# Nanobody mutations against tetratricopeptide repeat protein 32

The target is tetratricopeptide repeat protein 32 from Ostreidae: MNLFIILGNRERSEKLALAFNNRGFLKYKAVDFDGAITDYTESLKLNTSSCITYYNRGTVLYRLSKFDDAIMDMKKALSLDPSFEPAQTGLRCAQQDRENKLKRGW

The starting nanobody, numbered sequentially along its chain: QVQLVESGGGLVRPGGSLRLSCAASGSTDSILYMGWYRQAPGKQRELVARIFSNGRTNFADSVKGRFTISRDNAKNAVYLQMNSLKPEDTAVYYCNAVLTGLIGEQYWGQGTQVTVSS

Predicted complex (target, then binder):
Amino acid sequence: MNLFIILGNRERSEKLALAFNNRGFLKYKAVDFDGAITDYTESLKLNTSSCITYYNRGTVLYRLSKFDDAIMDMKKALSLDPSFEPAQTGLRCAQQDRENKLKRGW
Amino acid sequence: QVQLVESGGGLVRPGGSLRLSCAASGSTDSILYMGWYRQAPGKQRELVARIFSNGRTNFADSVKGRFTISRDNAKNAVYLQMNSLKPEDTAVYYCNAVLTGLIGEQYWGQGTQVTVSS
Repeated sequence: MNLFIILGNRERSEKLALAFNNRGFLKYKAVDFDGAITDYTESLKLNTSSCITYYNRGTVLYRLSKFDDAIMDMKKALSLDPSFEPAQTGLRCAQQDRENKLKRGW
Repeated sequence: QVQLVESGGGLVRPGGSLRLSCAASGSTDSILYMGWYRQAPGKQRELVARIFSNGRTNFADSVKGRFTISRDNAKNAVYLQMNSLKPEDTAVYYCNAVLTGLIGEQYWGQGTQVTVSS
């Protein structure tokens, strides 16, 4: 029996999810927001419980001024880790900027 | 770790033009976008315009068609061209840089006064 093969299946899925998350972040820094969201979404298919990846996708949606969608991802991140301060800040900022967008039109 | 210096404010009559400049220095590789906020007396600071590192822009509805924003990557500088100025544009204008890191990681300039008056 190859214990590394059996124990590695979850680790392979988590490593592939991490690779998608990391590529998504590189695309985000390059302002390829659609590509970043696609990669984060693929990452979440492979690891449905990644607080950090929900936060990352929420961040891109926030930069796009898609505040309702950003709020949803920030809340999901907080449901997975309520003490995750970056998502607490992201939620508050997205809620406030949604209000401000109504005033300035974007 | 990023310093921002604005210039170009002043007094202008309605219908006039001004050009604001903002130069960034320090750890500028992590800047996602730079932009301009303004704050009139007794009002909240509001985003006016921003330009991303790839040239994508956004404008507040109140300034669309009158203001343009541009960047000079070699100088790490952004410029706000303000045309057809109105008394309602009177405010302190602040340069802002937002980083690619955590939401809330940003830097501010000292502000430059723009006054539009008859």

All structures and effects on binding are computed predictions, and none is measured.

## Round 1: F to W at position 59, V to F at position 98, L to W at position 102

These mutations are predicted to weaken binding greatly, so the starting design remains the current lead. In that design, F59 makes a backbone hydrogen bond to target W106, V98 grazes target R63, and L102 rests on target P86. All three replacements are bulkier and might crowd the interface, but the variant has no reliable pose to confirm this.

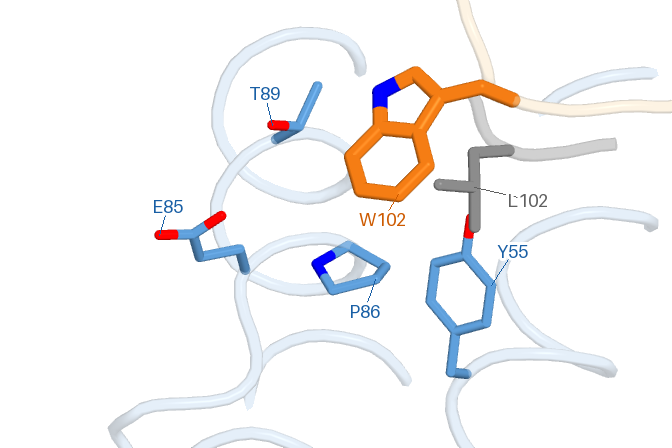
L to W at position 102 near target Y55, P86 and T89, with the old side chain gray, the new one orange and target residues blue. In every panel, a dashed line is a polar contact in that particular model; the text follows the consensus of the predictions, so the two can differ.

## Round 2: N to M at position 58, F to G at position 59

This CDR2 pair is predicted to weaken binding and is dropped. Both original residues engage target W106, whereas neither replacement holds a steady contact. A new backbone hydrogen bond from binder G101 to target R63 apparently fails to compensate.

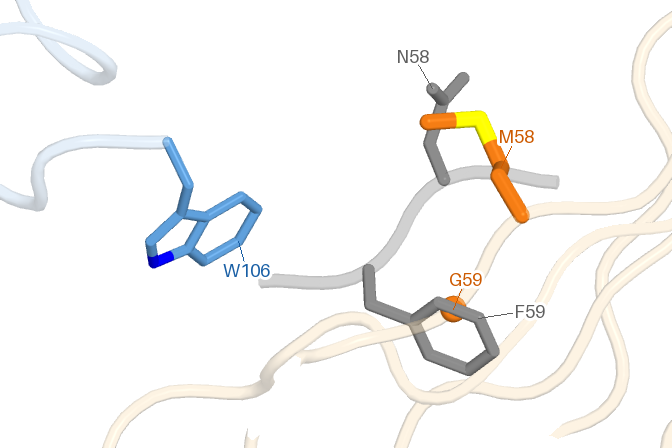
N to M at position 58 and F to G at position 59, beside target W106.

## Round 3: F to Y at position 59, L to H at position 102

The pair is predicted to strengthen binding and becomes the current lead. Y59 keeps the backbone hydrogen bond to target W106. In CDR3, H102 retains contact with target P86 and also reaches target Y55. Histidine's flat, polar ring may suit that tyrosine, although the two mutations' contributions cannot be separated.

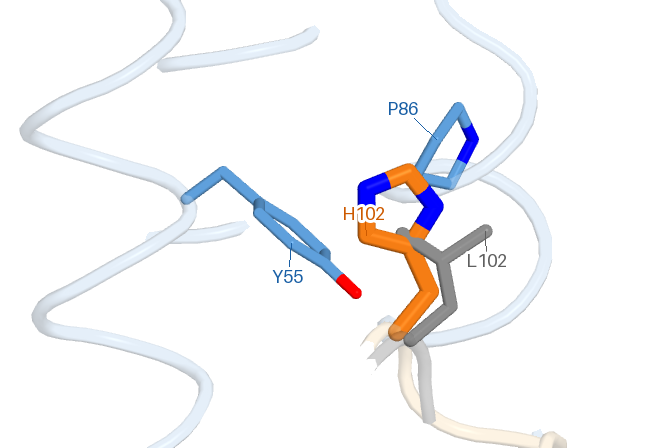
L to H at position 102, with target Y55 and P86.

## Round 4: L to I at position 32, R to K at position 50

Predicted binding weakens sharply, and the current lead stands. Its CDR1 residue L32 lies against target Y28, F33 and R63, while R50 in CDR2 hydrogen-bonds to the target R63 backbone and contacts target W106. The variant cannot be placed with confidence. Isoleucine's earlier branching or lysine's lack of a flat guanidinium group could be responsible.

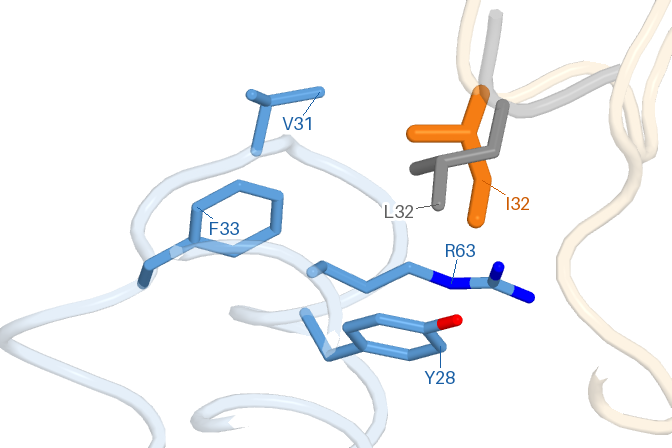
L to I at position 32, among target Y28, V31, F33 and R63.

## Round 5: R to L at position 56, T to Y at position 100, G to R at position 101

Together these are predicted to strengthen binding, and all three are carried forward. Y100 preserves threonine's backbone hydrogen bond to target Y28 and contact with target K29, and adds packing against target F25 and Y28. An aromatic ring plausibly suits this aromatic helical patch, though its effect is not isolated.

L56 gives up arginine's slight contact with target F33 and L64, and R101 only brushes target Y55. Elsewhere, binder N54 gains a hydrogen bond to the target V31 backbone, H102 leaves target P86, and I103 loses its backbone bond to target Y55.

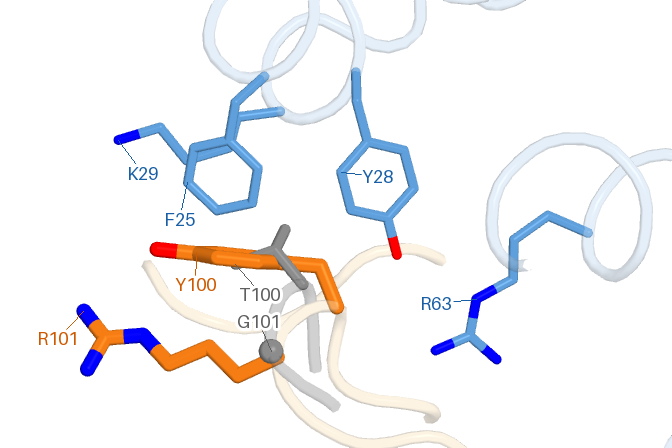
T to Y at position 100 and G to R at position 101, with target F25, Y28, K29 and R63.

## Round 6: R to H at position 50, Y to F at position 100, I to L at position 103

This set is predicted to weaken binding severely and is rejected. Histidine may be too short to bridge target R63 and W106 as R50 does. F100 lacks tyrosine's hydroxyl, and L103 reshapes a side chain that fits against target T59, Y62, G90 and C93. Without a dependable pose, the cause stays open.

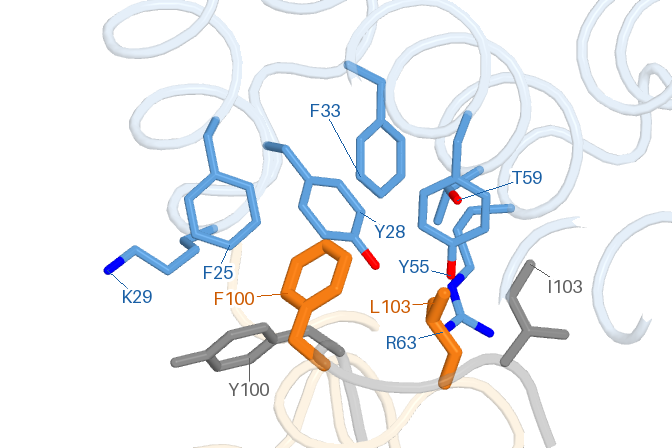
I to L at position 103 and Y to F at position 100, overlaid on the earlier pose near target F25, Y28 and T59.

## Round 7: S to V at position 53, N to M at position 54

Binding is predicted to weaken markedly, so neither mutation is kept. S53 only skims target K29 and V31, but N54 packs against target V31 and bonds to its backbone. Methionine lacks the amide for that bond, a possible explanation given that no reliable complex emerges.

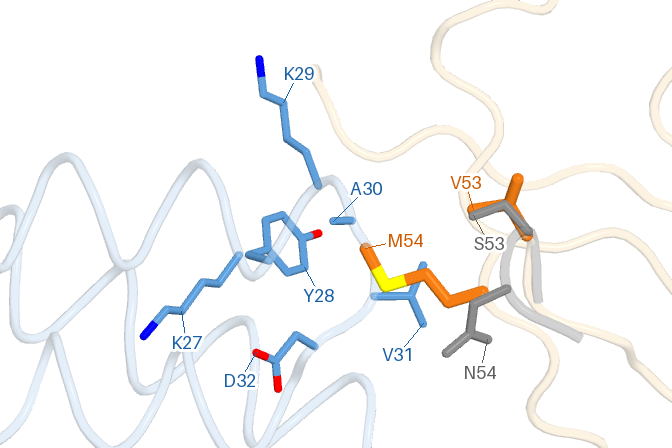
N to M at position 54 and S to V at position 53, overlaid on the earlier pose near target K29 and V31.

## Round 8: F to G at position 52, N to S at position 58, Y to M at position 100

The prediction is much weaker binding, leaving the current lead unchanged. There, F52 covers target V31 and F33, N58 meets target W106, and Y100 lies on target F25, Y28 and K29. The variant's placement is uncertain, but losing two aromatic rings probably removes useful nonpolar surface.

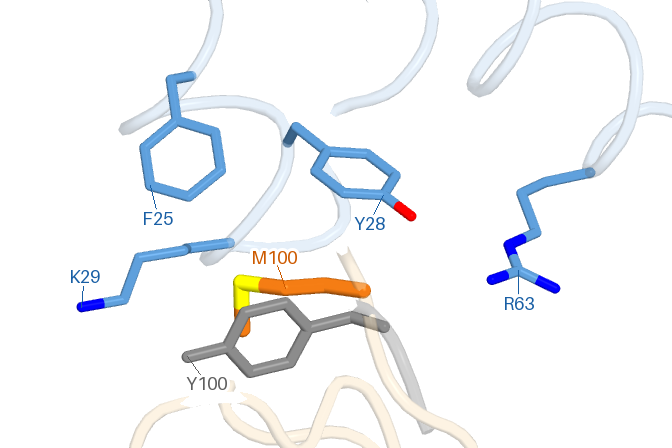
Y to M at position 100, with target F25, Y28, K29 and R63.

## Round 9: R to N at position 50, S to E at position 53

These mutations are predicted to weaken binding greatly and are discarded. N50 loses arginine's contacts with target R63 and W106, and E53 scarcely reaches target K29. Binder L47 also lets go of target R104, as do N58 and Y59 of target W106. The long arginine may therefore help hold the target's C-terminal tail.

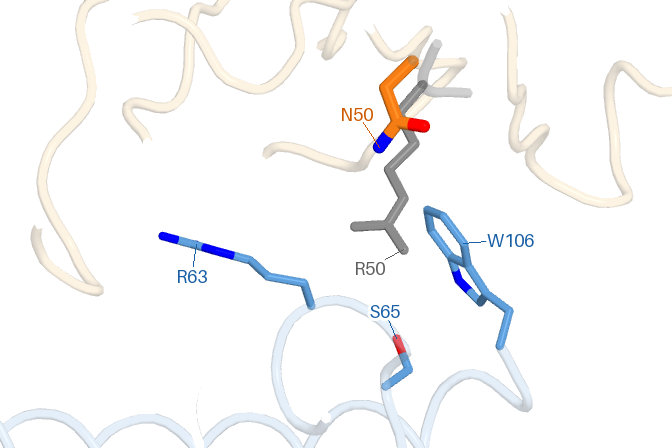
R to N at position 50, with target R63, S65 and W106.

## Round 10: L to H at position 32, N to R at position 54, Y to P at position 100

Modelled binding weakens steeply, and the variant, which has no trustworthy pose, is set aside. Histidine brings polarity to where L32 meets target F33, and arginine replaces the compact amide bonded to target V31. Proline removes the aromatic ring and constrains the backbone that bonds to target Y28. Any of these could contribute.

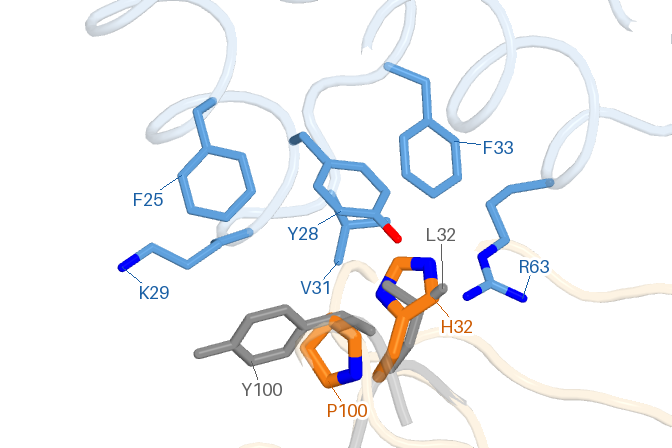
L to H at position 32 and Y to P at position 100, overlaid on the earlier pose near target Y28, F33 and R63.

## Round 11: L to M at position 32, F to Y at position 52, Y to V at position 59

The combination is predicted to weaken binding sharply and is not adopted. M32 keeps leucine's contacts and adds target Y28, while Y52 still covers target V31 and F33. However, V59 loses the bond to target W106, R50 disengages from target R63 and W106, and L47 leaves target R104. The losses around the tail seem to outweigh the retained packing.

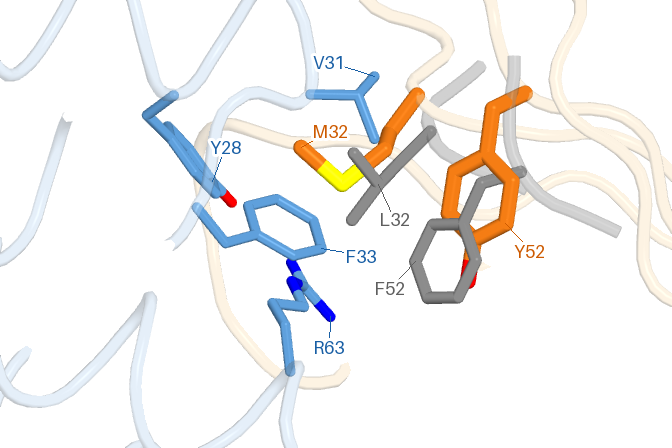
L to M at position 32 and F to Y at position 52, with target Y28, V31, F33 and R63.

## Round 12: N to F at position 54, N to Y at position 58, Y to V at position 100

A large weakening of binding is predicted, and the current lead is retained. Bulky rings replace the small amides against target V31 and W106, while valine offers less surface to target F25 and Y28. No convincing pose is available to distinguish these effects.

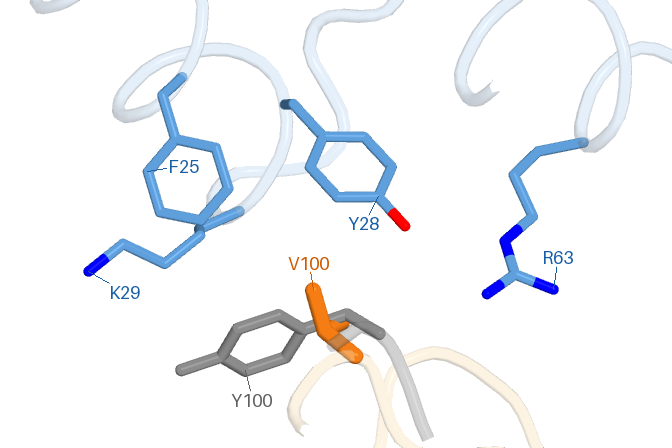
Y to V at position 100, overlaid on the earlier pose near target F25, Y28 and K29.

## Round 13: Y to V at position 100, I to F at position 103

This pair is predicted to weaken binding greatly and is dropped. V100 keeps tyrosine's packing partners but loses the backbone bond to target Y28. F103 adds packing with target Y55, M74 and T89 and restores the backbone bond to target Y55. Meanwhile, binder N54 and L99 lose their bonds to target V31 and R63, and L47 leaves target R104. The larger ring may gain local contact by displacing the rest of the nanobody.

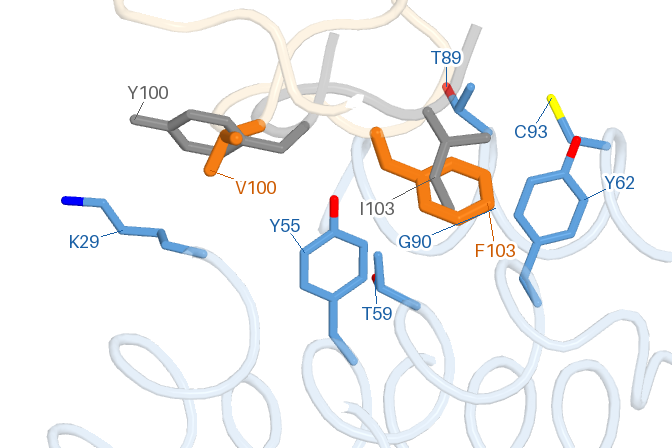
I to F at position 103 and Y to V at position 100, with target K29, Y55, Y62 and T89.

## Round 14: R to T at position 50, Y to M at position 59

Binding is predicted to weaken, so the current lead holds. Neither replacement contacts the target steadily, removing their predecessors' links to target R63 and W106. Binder L47 also leaves target R104 and W106, and N54 loses its bond to target V31. A looser hold on the tail is again a likely cause.

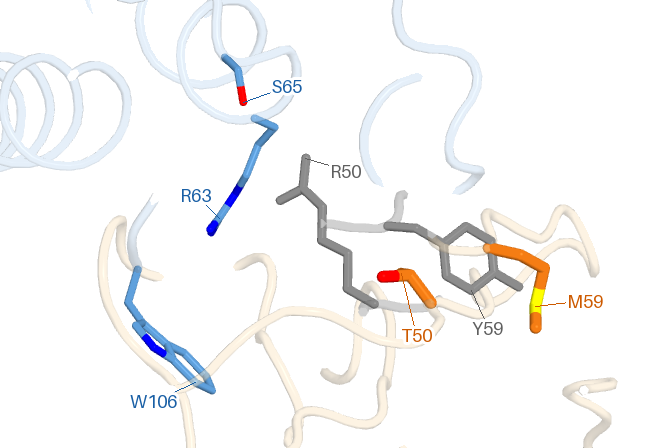
R to T at position 50 and Y to M at position 59, with target R63, S65 and W106.

## Round 15: L to Y at position 32, Y to G at position 100

Predicted binding is far weaker, and neither mutation is retained. Y32 may be too large for leucine's place against target F33 and R63, while G100 has no side chain to cover target F25, Y28 and K29. Both ideas are tentative because the variant cannot be positioned reliably.

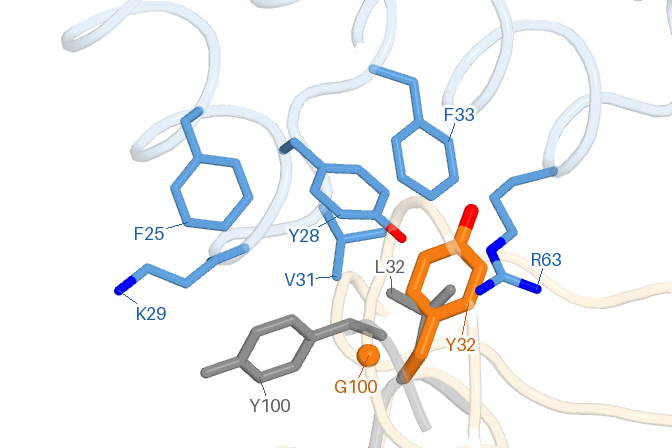
L to Y at position 32 and Y to G at position 100, overlaid on the earlier pose near target F25, Y28 and F33.

## Round 16: L to D at position 99, I to M at position 103

These CDR3 mutations are predicted to weaken binding severely and are rejected. L99 makes a backbone hydrogen bond to target R63, and a charged replacement might disturb the loop presenting it. Flexible methionine may also fit target T59, Y62, G90 and C93 less snugly than isoleucine. The new contacts remain unresolved.

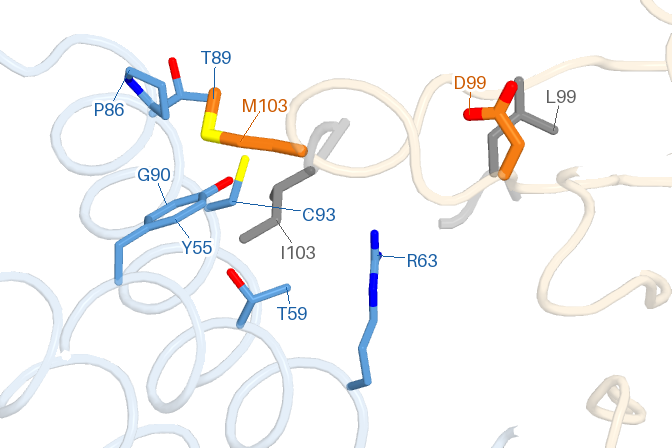
I to M at position 103 and L to D at position 99, overlaid on the earlier pose near target T59, R63 and C93.

## The final design and what the target favors

The best design combines the mutations of rounds 3 and 5, carrying L56, Y59, Y100, R101 and H102: QVQLVESGGGLVRPGGSLRLSCAASGSTDSILYMGWYRQAPGKQRELVARIFSNGLTNYADSVKGRFTISRDNAKNAVYLQMNSLKPEDTAVYYCNAVLYRHIGEQYWGQGTQVTVSS

It is predicted to bind more strongly than the starting nanobody, with moderate confidence in the modelled interface.

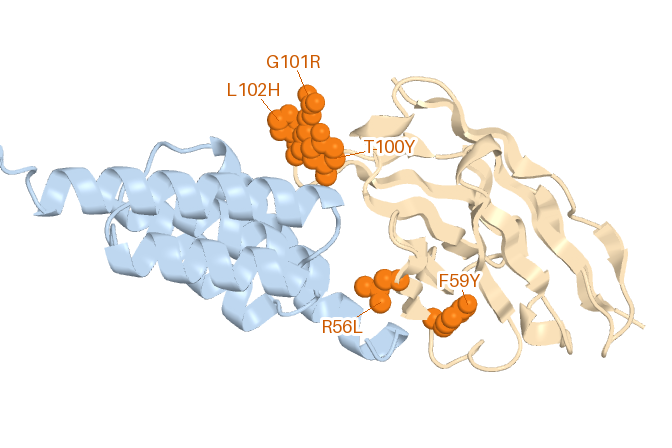
The final complex, with the target pale blue, the binder pale orange and side chains that differ from the start as orange spheres.

On the target's helices, the predictions favor aromatic Y100 against target F25, Y28 and K29, and branched, nonpolar I103 against target T59, Y62, G90 and C93. Backbone hydrogen bonds from L99 and Y100 tie CDR3 to target R63 and Y28. Around target V31 and F33, the preferred binder residues are aliphatic L32, aromatic F52 and the small amide N54.

At the target's tail, the predictions favor binder R50 bridging target R63 and W106, supported by binder L47, N58 and D61. Phenylalanine or tyrosine at position 59 keeps the backbone bond to target W106.

They disfavor variants that replace R50, remove the rings at positions 52, 59 or 100, or enlarge N54, although these mutations are only seen in combination with others. Conservative swaps should not be assumed safe, and extra local packing is disfavored when it costs hydrogen bonds elsewhere.